# A nanobody against profilin: matching a mixed-charge surface

The target is profilin from saccharomyceta, a member of a family of small actin-binding proteins, and the binder is a nanobody. The chemical problem is a surface of two characters. Its strands offer greasy side chains flanked by positive charges, while the neighbouring helices mix acidic, basic and polar groups. A binder must cover the greasy part without burying a charge that has no partner, and still meet the charged rim with the right signs.

Everything reported here about structure or binding is a computed prediction; nothing was measured.

Target: MALQPNEIGEIVQGFDNPAGLQSNGLHIQGQKFMLLRADDRSIYGRHDAEGVICVRTKQTVLIAHYPPTVQAGEATKIVEQLADYLIGVQY

Starting nanobody: QVQLVETGGGLVQPGGSLRLSCAASGFTFSSADMGWARQVPGKGLEWVSYIRDDGNIYYQDSVKGRFTISRDNAKSTVYLQMNSLKPEDTAVYYCATIQYDRRTYDMEESWGQGTQVTVSS

Structure prediction before any mutation:
């Protein structure tokens, strides 16, 4: 999955400024996604049956795209739990 | 158990208006996010509008300015006012709620049975 530089910037800045992301919209490969969640740790987006999950750790940002064949809740749990693990080992 | 019941669909001419209602029960409505998605013939399901419990509202670009989502927490009801309807708005419209538990990371989607909207001359 290849994100445009401005899309990456919107996501990264959105953890500190969720209101800005809500105003301008979340864009993934040029597609606008419905914003389900945006706070200092987590940004979730939905387009039709597919989605994106962004979770910030101490040193990284995890970005996952899930296709329509994957349950949103399953994908979310996996990414958030991986983020918990990374935070626990200081990443 | 979560129950979502849509009403207000029907046949309308292009340029016309319809108001959809979704009566909800089986959960704490005032703290839930609510939305409308539609199944367009020959296409997959697409989100039309979404209203979070904090008041944040999403509209799909193709309906922005024509559709208005609102909620009445006292009646446990979410509405979709659809104005300036076009033939491409023809679809089955579903009411939905997405419930997220940040402690467990569980995300649950619950859906109504849908109501048909047909825009045709």
């Amino acid at each position: 999955m290849a994100l445009q530089p401005n899309e990456i910037g919107e996501i990264v800045q959105g953890f500190d400024n969720p209101a800005g992301l809500q105003s301008n919209g979340l864009h993934i490969q040029g597609q606008k996604f419905m914003l389900l969640r945006a706070d200092d740790r987590s940004i979730y987006g939905r387009h039709d049956a597919e989605g994106v999950i962004c979770v910030r750790t101490k040193q990284t940002v995890l970005i996952a795209h899930y296709p329509p064949t994957v349950q949103a809740g399953e994908a979310t749990k996996i990414v958030e739990q991986l983020a918990d693990y990374l935070i626990g080992v200081q990443y | 158990q979560v129950q979502l019941v849509e009403t207000g669909g029907g046949l309308v001419q292009p340029g016309g208006s319809l108001r959809l209602s979704c009566a909800a029960s089986g959960f704490t409505f005032s703290s839930a996010d609510m939305g409308w998605a539609r199944q367009v013939p020959g296409k997959g399901l697409e989100w039309v509008s979404y209203i979070r419990d904090d008041g944040n509202i999403y509209y799909q670009d193709s309906v922005k300015g024509r559709f208005t989502i609102s909620r009445d927490n006292a009646k446990s009801t979410v509405y979709l006012q659809m104005n300036s309807l076009k033939p491409e708005d023809t679809a089955v419209y579903y009411c939905a709620t997405i419930q997220y538990d940040r402690r467990t990371y569980d995300m649950e989607e619950s859906w109504g049975q849908g109501t048909q909207v047909t825009v045709s001359s």

Numbering runs sequentially along each chain, so nanobody positions do not follow an antibody scheme. Changes always refer to the binder. The starting design is the first template, and a changed design replaces it only where the text says so.

## The helix and the central strands

Trial 1 made the changes p.Asp54Asn + p.Tyr105His. Asp54, in CDR2, had no lasting contact with the target. Tyr105, in CDR3, lay across the target's Lys77, Glu80, Gln81 and Asp84 and hydrogen-bonded to Asp84. The binder carrying both changes is predicted to underperform the template in binding the target. His105 kept only Lys77 and Glu80, and the binder's Arg52 moved close to the target's Arg37, a like charge. Thinner cover of the helix may be part of the reason, though the pair does not separate the two changes. The template was kept.

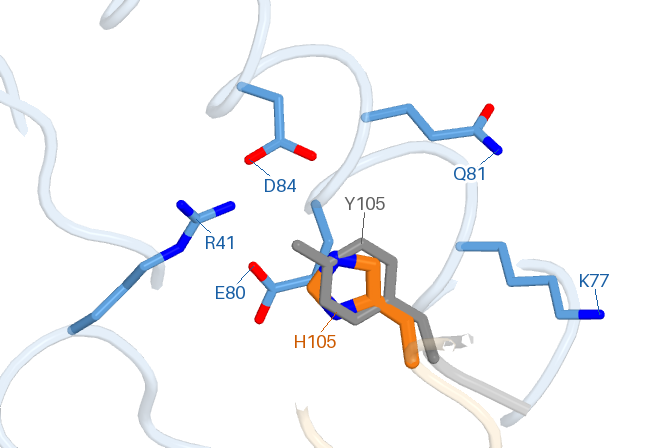
Close-up of p.Tyr105His near the target's Arg41, Lys77, Glu80, Gln81 and Asp84, with the old side chain gray, the new one orange and the target's residues blue. The close-ups each come from a single predicted structure, whose polar contacts are dashed; the text goes by what most predictions agree on, which may be fewer bonds.

Trial 2 made p.Tyr50Met + p.Glu109Val. Tyr50, in CDR2, rested on the target's Met34 and Leu36, and Glu109, in CDR3, formed a salt bridge with the target's Arg46. It is this pair whose consequences are modelled here: binding is expected to worsen greatly. The predicted complex was too uncertain for new contacts to be read. Valine carries no charge, so it cannot replace the pairing with Arg46, which probably contributed. The template stayed in place.

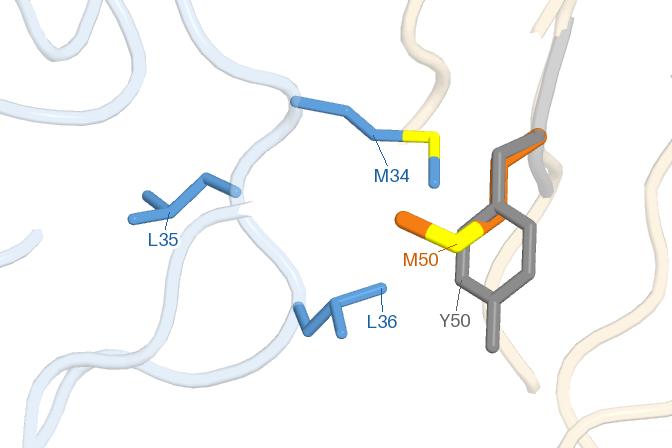
Close-up of p.Tyr50Met, laid onto the earlier design's pose, near the target's Met34, Leu35 and Leu36.

## Around Arg37 and Tyr44

Trial 3 made p.Arg52Val + p.Tyr100Arg. Arg52, in CDR2, only grazed the target's Gln22 and the stretch from Leu35 to Ala38. Tyr100, in CDR3, lay against the target's Arg37 and Tyr44 and hydrogen-bonded to Tyr44. Swapped into the template, the pair is predicted to impair binding to the target. No reliable placement of the new side chains emerged. An arginine at 100 would bring positive charge towards the target's Arg37, and repulsion there is a plausible cause. Neither change was carried forward.

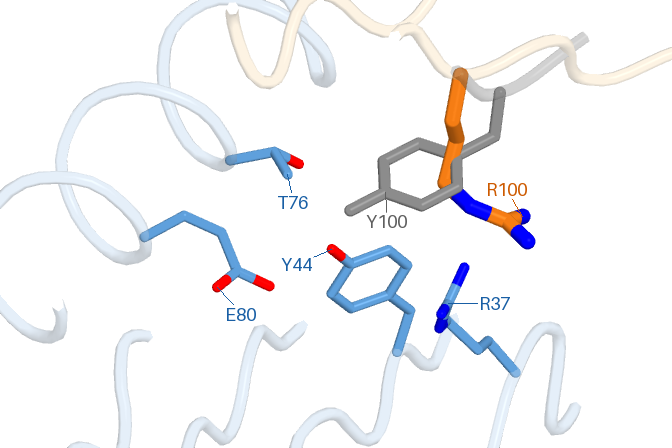
Close-up of p.Tyr100Arg near the target's Arg37, Tyr44, Thr76 and Glu80.

Trial 4 made p.Tyr50Asp + p.Tyr100Thr, replacing the tyrosine on the target's Met34 and Leu36 together with the one beside Arg37 and Tyr44. Set against the template, the variant's predicted binding to the target is far inferior. Again the model was too unsure of the complex to show what the new residues touched. Both changes remove an aromatic ring, and the aspartate also puts a charge where the target is greasy, so lost packing is the likely reason. The template did not change.

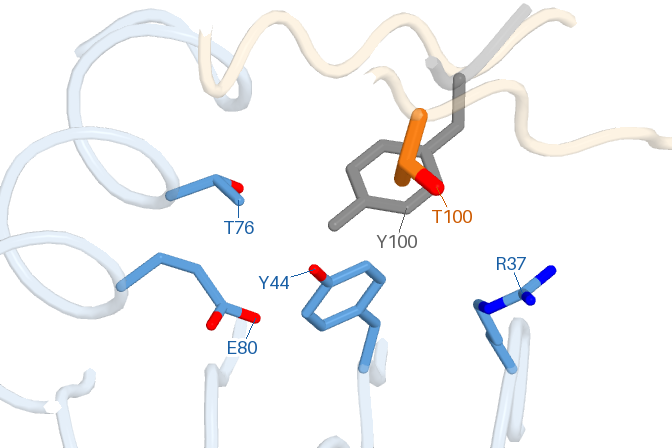
Close-up of p.Tyr100Thr near the target's Arg37, Tyr44, Thr76 and Glu80.

## The charged helix

Trial 5 made p.Tyr105Leu + p.Asp106Thr. Tyr105 covered the target's Lys77, Glu80, Gln81 and Asp84, with a hydrogen bond to Asp84, and its neighbour Asp106 formed a salt bridge with the target's Lys77. The binder carrying this pair is predicted to bind the target less well than the template. Leu105 kept only Glu80, and Thr106 found no lasting partner. Leucine and threonine are both uncharged, and neither restores the polar links to Asp84 and Lys77, which may explain the loss. The template stood.

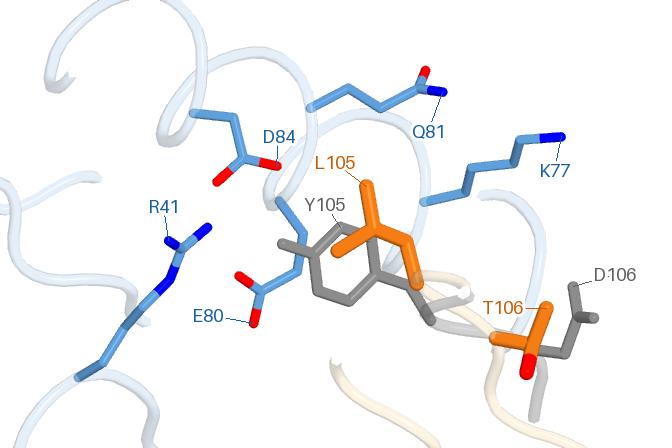
Close-up of p.Tyr105Leu + p.Asp106Thr near the target's Arg41, Lys77, Glu80, Gln81 and Asp84.

Trial 6 made p.Tyr100His + p.Tyr105Ser, altering the tyrosine on the target's Arg37 and Tyr44 and the one spread over the helix. For this pair, the model expects binding to worsen. His100 still lay on Arg37 and Tyr44, but its hydrogen bond went to the backbone of the target's Leu36 instead of to Tyr44. Ser105 touched only Glu80, while the binder's Met107 gained contact with Leu36. Serine is probably too small to cover what tyrosine covered, although the share of each change is unknown. The template was retained.

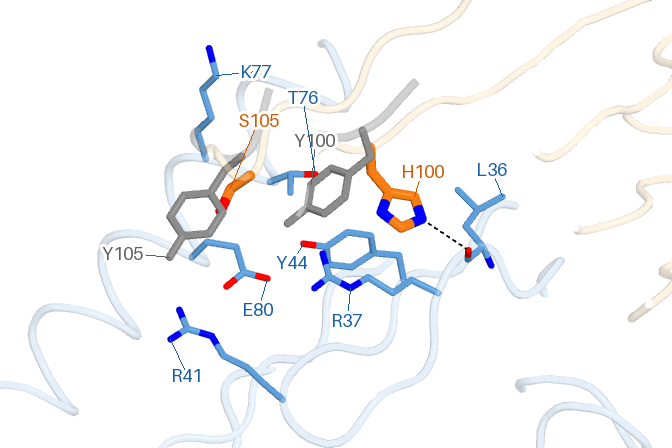
Close-up of p.Tyr100His + p.Tyr105Ser near the target's Leu36, Arg37, Arg41, Tyr44, Thr76, Lys77 and Glu80.

## The Gln22 edge and the strands

Trial 7 made p.Arg52Leu + p.Tyr58Asp. Arg52 had only light contacts along the strand, and Tyr58, also in CDR2, rested on the target's Met34. Swapped into the template, these changes are predicted to weaken binding to the target. Yet Leu52 settled on Leu36, and Asp58 kept Met34, gained a salt bridge with the target's Lys32 and hydrogen-bonded to the backbone of Leu35. The binder's Tyr50 and Met107 also picked up contacts, with the target's Arg46 and Gly73. The contacts do not explain this result; new interactions in a model need not add up to better predicted binding. The template remained as before.

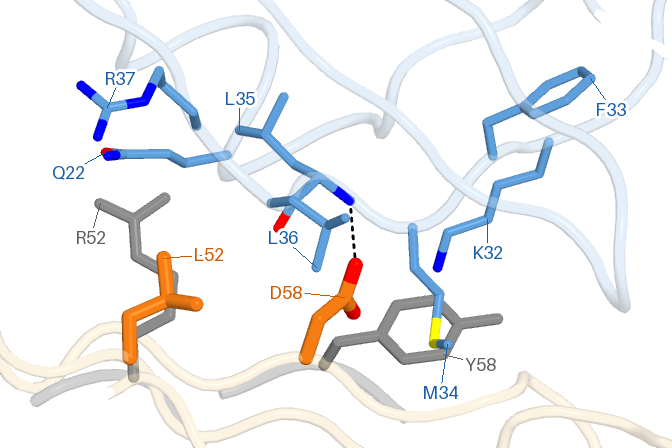
Close-up of p.Arg52Leu + p.Tyr58Asp near the target's Gln22, Lys32, Phe33, Met34, Leu35, Leu36 and Arg37.

Trial 8 made p.Arg52Phe + p.Tyr105His. The first replaced the lightly engaged arginine, and the second the tyrosine reaching from the target's Lys77 to Asp84. Set against the template, this variant's predicted binding is found to be far superior. Phe52 rested on the target's Gln22 and Leu35, and His105 kept all of tyrosine's contacts, including the hydrogen bond to Asp84. Elsewhere, the binder's Tyr50 hydrogen-bonded to the backbone of Leu36, Asp54 hydrogen-bonded to Gln22, and Trp47 exchanged Asp48 for Arg46. An uncharged aromatic ring probably suits Leu35 better than arginine did, but the two changes were not separated. Both were carried forward in a new template.

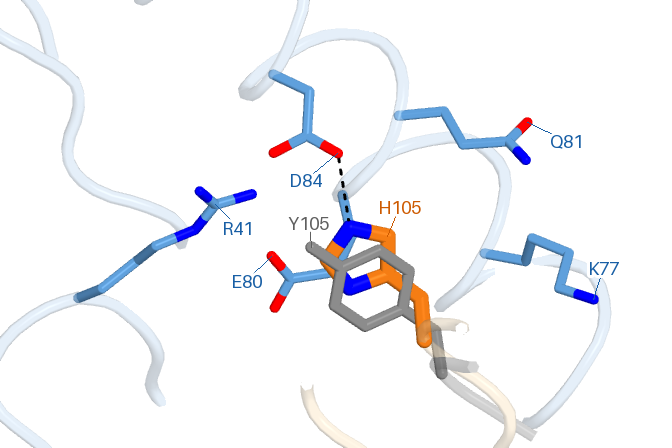
Close-up of p.Tyr105His near the target's Arg41, Lys77, Glu80, Gln81 and Asp84.

Trial 9 made p.Tyr58Thr + p.Arg102Phe on that template. Tyr58 now covered the target's Asn24, Lys32 and Met34. Arg102, in CDR3, sat near the like charges of Arg37 and Arg41, but formed a salt bridge with the target's Asp39 and a hydrogen bond to Ser42. The binder with both changes is predicted to fall short of the template in binding the target. Thr58 touched only Gln22 and Phe102 only Arg37, while Tyr50 lost Met34 and its bond to the Leu36 backbone. Phenylalanine has no charge to offer Asp39, a likely part of the cost. The template was unchanged.

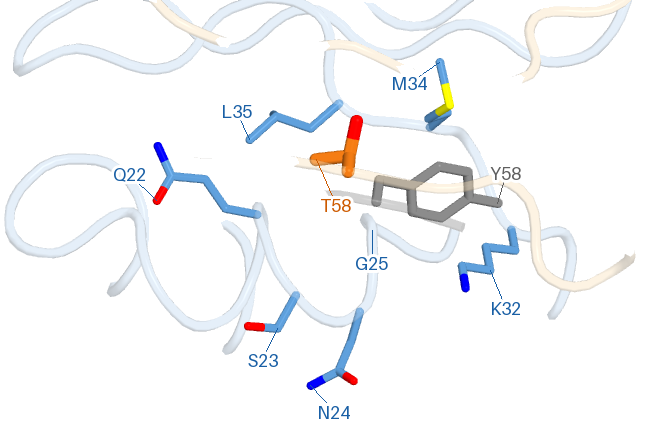
Close-up of p.Tyr58Thr near the target's Gln22, Ser23, Asn24, Gly25, Lys32, Met34 and Leu35.

## From the strand centre to the helix

Trial 10 made p.Tyr50Leu + p.Tyr100Gln. Tyr50 rested on the target's Met34 and Leu36 and hydrogen-bonded to the Leu36 backbone. Tyr100 lay on Arg37 and Tyr44, with hydrogen bonds to Tyr44 and Glu80. With this pair in place, binding is predicted to worsen severely. Leu50 kept only Met34. Gln100 stayed on Arg37 and reached the Leu36 backbone, but lost Tyr44 and Glu80. Neither replacement is aromatic, and the lost ring contacts are a reasonable explanation. The template was not replaced.

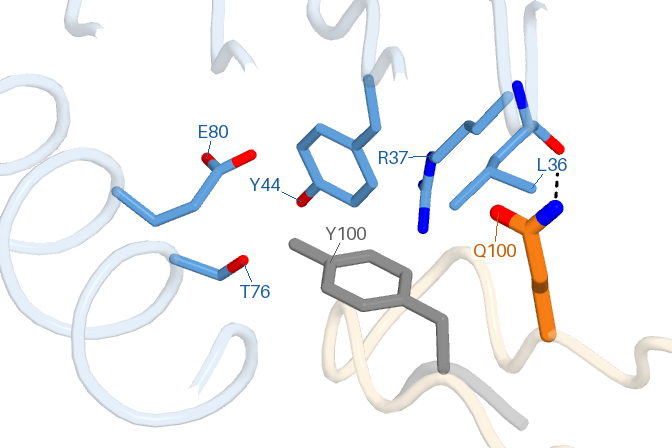
Close-up of p.Tyr100Gln near the target's Leu36, Arg37, Tyr44, Thr76 and Glu80.

Trial 11 made p.Tyr50Met + p.His105Asn. The first altered the tyrosine on Met34 and Leu36, and the second the histidine that spanned Lys77, Glu80, Gln81 and Asp84. Swapped into the template, the pair is predicted to impair binding to the target strongly. Met50 still covered Met34 and Leu36 but lost the hydrogen bond to the Leu36 backbone. Asn105 kept its hydrogen bond to Asp84, yet otherwise touched only Glu80. Asparagine is smaller than histidine and has no ring, so reduced cover of the helix may have mattered. The template held its place.

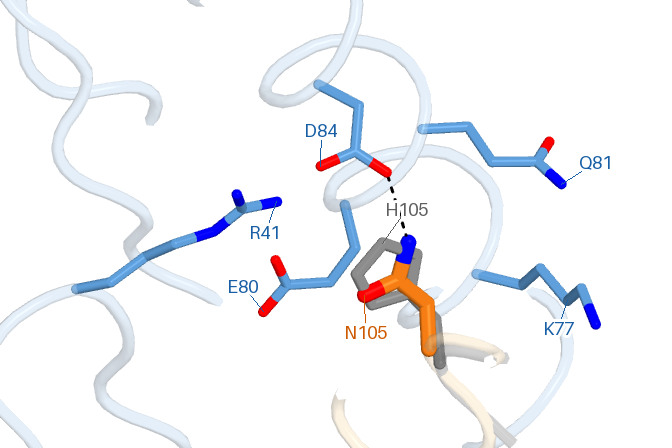
Close-up of p.His105Asn near the target's Arg41, Lys77, Glu80, Gln81 and Asp84.

Trial 12 made p.Phe52Trp + p.His105Arg, altering the ring on the target's Gln22 and Leu35 and the histidine on the helix. Set against the template, the variant is predicted to be a far inferior binder. Trp52 kept both contacts and added a hydrogen bond to the Leu36 backbone. Arg105 formed a salt bridge with Glu80 but came close to the target's Arg41 and lost Lys77, Gln81 and Asp84. Asp54 also lost its link to Gln22. Crowding of positive charges near Arg41 may have outweighed the new salt bridge. Neither change was kept.

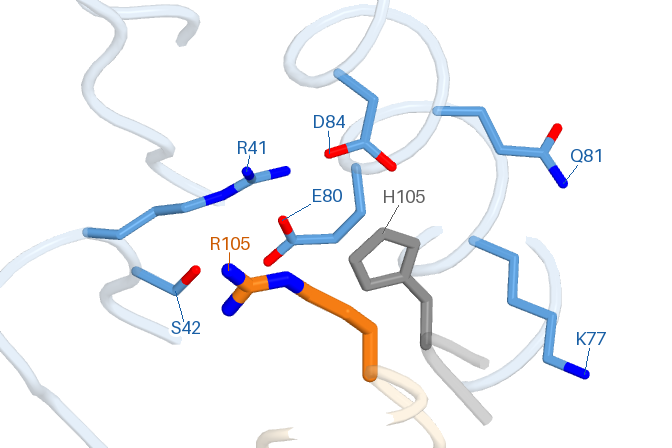
Close-up of p.His105Arg near the target's Arg41, Ser42, Lys77, Glu80, Gln81 and Asp84.

## Around Leu36 and the Arg102 contacts

Trial 13 made p.Asp54Asn + p.Ile98Val. Asp54 hydrogen-bonded to the target's Gln22, and Ile98, in CDR3, rested on Arg37. The binder carrying these changes is predicted to outperform the template in binding the target. Asn54 preserved the bond to Gln22, while Val98 made only slight contact with Leu36. Tyr50 lost its hydrogen bond to the Leu36 backbone, and His105 lost some contact with Asp84. No contact was gained that would explain the improvement, and the two changes were not tested apart. Both passed into a new template.

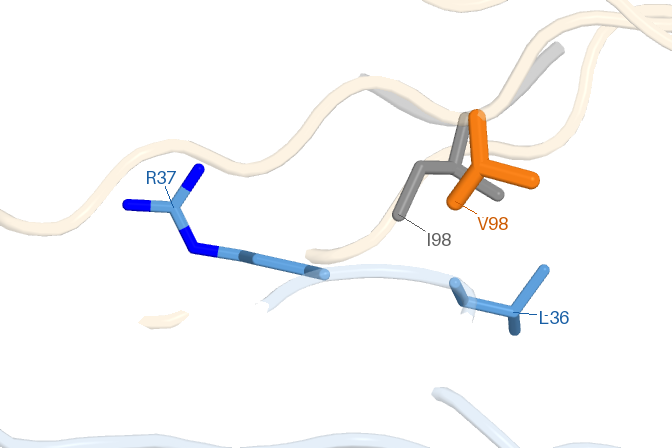
Close-up of p.Ile98Val near the target's Leu36 and Arg37.

Trial 14 made p.Tyr58Ile + p.Tyr100Asn. Tyr58 covered the target's Asn24, Lys32 and Met34, and Tyr100 lay on Arg37 and Tyr44 with hydrogen bonds to Tyr44 and Glu80. The modelled consequence of this pair is much worse binding. Ile58 kept only Met34. Asn100 still touched Arg37 and Tyr44 but lost both hydrogen bonds. His105 regained contact with Gln81 and Asp84, without rescuing the prediction. Two smaller, non-aromatic side chains probably left the surface less well covered. The template was kept.

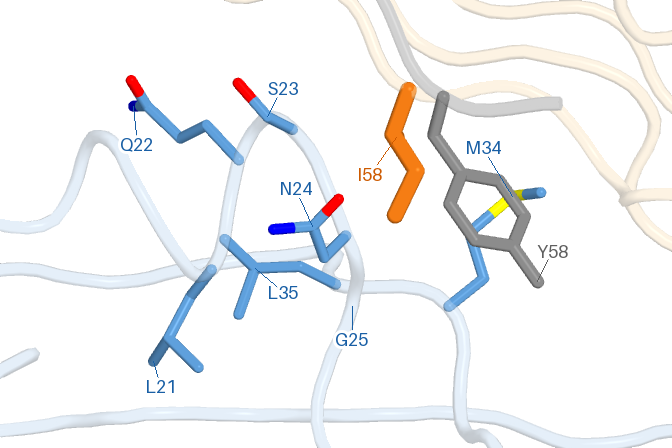
Close-up of p.Tyr58Ile near the target's Leu21, Gln22, Ser23, Asn24, Gly25, Met34 and Leu35.

Trial 15 made p.Val98Leu + p.Arg102Trp. Val98 brushed the target's Leu36. Arg102 formed salt bridges with Asp39 and Glu80 and a hydrogen bond to Ser42, despite the nearby Arg37 and Arg41. Swapped into the template, the pair is predicted to impair binding to the target badly. The model did not settle on a trustworthy pose, so the new contacts are unknown. Tryptophan is neutral and cannot pair with Asp39 or Glu80, which is a probable factor. The template carried on unaltered.

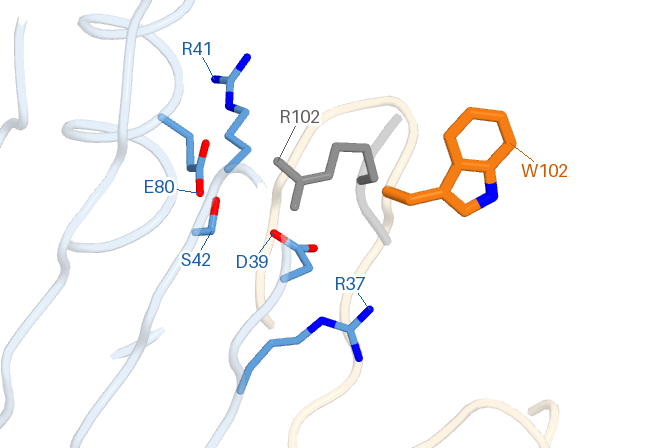
Close-up of p.Arg102Trp near the target's Arg37, Asp39, Arg41, Ser42 and Glu80.

Trial 16 made p.Tyr58Phe + p.Arg102Phe, altering the ring over Asn24, Lys32 and Met34 and the arginine paired with Asp39 and Glu80. Set against the template, its binding to the target is predicted to be far inferior. Phe58 kept all three contacts and added Gly25, whereas Phe102 made no lasting contact. His105 also lost its hydrogen bond to Asp84. Losing the charge at 102 is the more visible damage, though this pair alone cannot prove it. The template did not move.

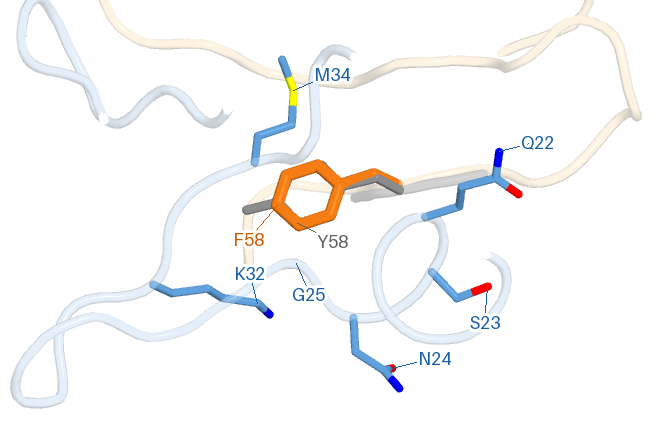
Close-up of p.Tyr58Phe near the target's Gln22, Ser23, Asn24, Gly25, Lys32 and Met34.

## The CDR2 edge and the two central tyrosines

Trial 17 made p.Asn54Ser + p.Tyr100Asp. Asn54 hydrogen-bonded to the target's Gln22, and Tyr100 joined Arg37, Tyr44 and Glu80. The binder carrying the pair is predicted to underperform the template by a wide margin. Ser54 kept the bond to Gln22. Asp100 formed a salt bridge with Arg37 but lost Tyr44 and Glu80. That salt bridge apparently did not make up for the missing aromatic side chain. The template was left as it was.

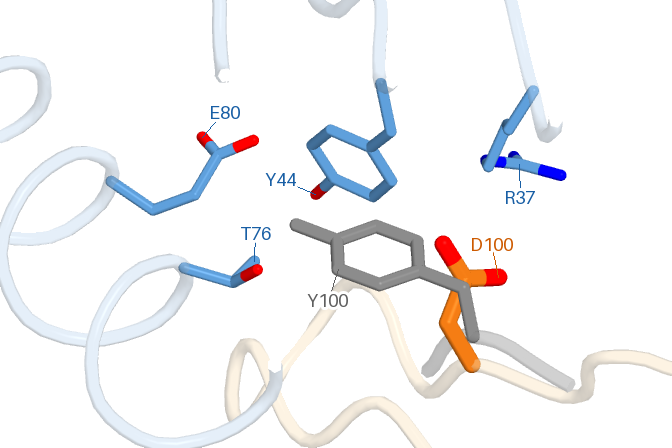
Close-up of p.Tyr100Asp near the target's Arg37, Tyr44, Thr76 and Glu80.

Trial 18 made p.Tyr50Phe + p.Asn54Gly, altering the tyrosine on Met34 and Leu36 and the asparagine bonded to Gln22. With both in place, binding is expected to worsen. Phe50 kept Met34 but not Leu36, and Gly54 touched nothing. Trp47 lost Arg46, while Met107 exchanged Thr76 for Leu36. Glycine has no side chain with which to hold Gln22, a likely contributor. The template again remained.

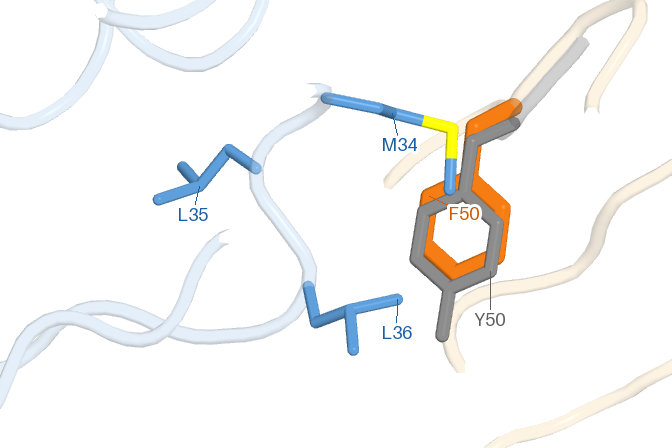
Close-up of p.Tyr50Phe near the target's Met34, Leu35 and Leu36.

## The best design and what this target wants

The overall best is the template set in Trial 13. It differs from the starting nanobody by p.Arg52Phe + p.Asp54Asn + p.Ile98Val + p.Tyr105His, and is predicted to bind far better than the start.

Best design: QVQLVETGGGLVQPGGSLRLSCAASGFTFSSADMGWARQVPGKGLEWVSYIFDNGNIYYQDSVKGRFTISRDNAKSTVYLQMNSLKPEDTAVYYCATVQYDRRTHDMEESWGQGTQVTVSS

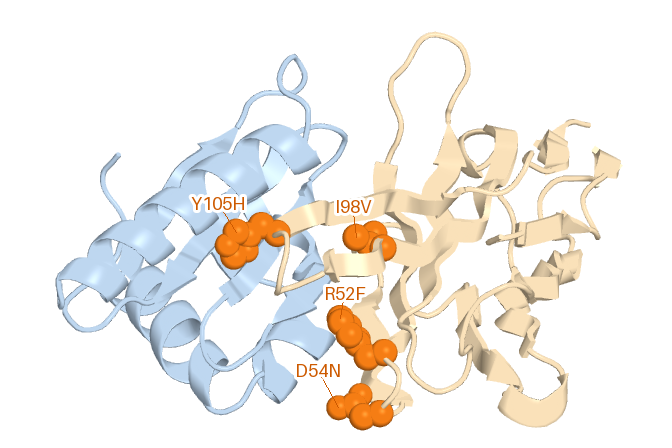
The whole final complex, with the target pale blue, the binder pale orange and the side chains that differ from the start shown as orange spheres.

The predictions favor aromatic side chains over the strands. Tyr50 on Met34 and Leu36, Tyr58 on Asn24, Lys32 and Met34, and Tyr100 between Arg37, Tyr44 and Glu80 were each replaced several times, always with worse predicted binding. Even phenylalanine at 50 or 58 came in a losing pair, so tyrosine is the safer choice. Every one of those changes had a partner, however, so no single cost is known.

At 52, phenylalanine belongs to the best design, while valine, leucine and tryptophan each appeared in weaker pairs. At 54, a small polar residue that can hold Gln22 seems useful: asparagine is in the best design, although it also appeared in a losing pair. Serine kept that bond in another losing pair, so the bond alone is not enough. Valine at 98 is favored without a clear contact to explain it.

The charged rim calls for matched signs. Arg102 faces Asp39 and Glu80, and neutral aromatic replacements there always accompanied losses. Asp106 opposite Lys77 and Glu109 opposite Arg46 are also best kept, on the thinner evidence of one paired trial each. On the helix, His105 works in the best design by meeting Lys77, Glu80 and Asp84, but its success depended on its companions. Leucine, serine, asparagine and arginine at 105 all came with weaker predictions.

What to avoid, then, is shrinking the central tyrosines, neutralizing Arg102, or adding positive charge near Arg37 and Arg41. A new salt bridge or hydrogen bond is not sufficient reason to accept a change: several variants gained one and were still predicted to bind less well.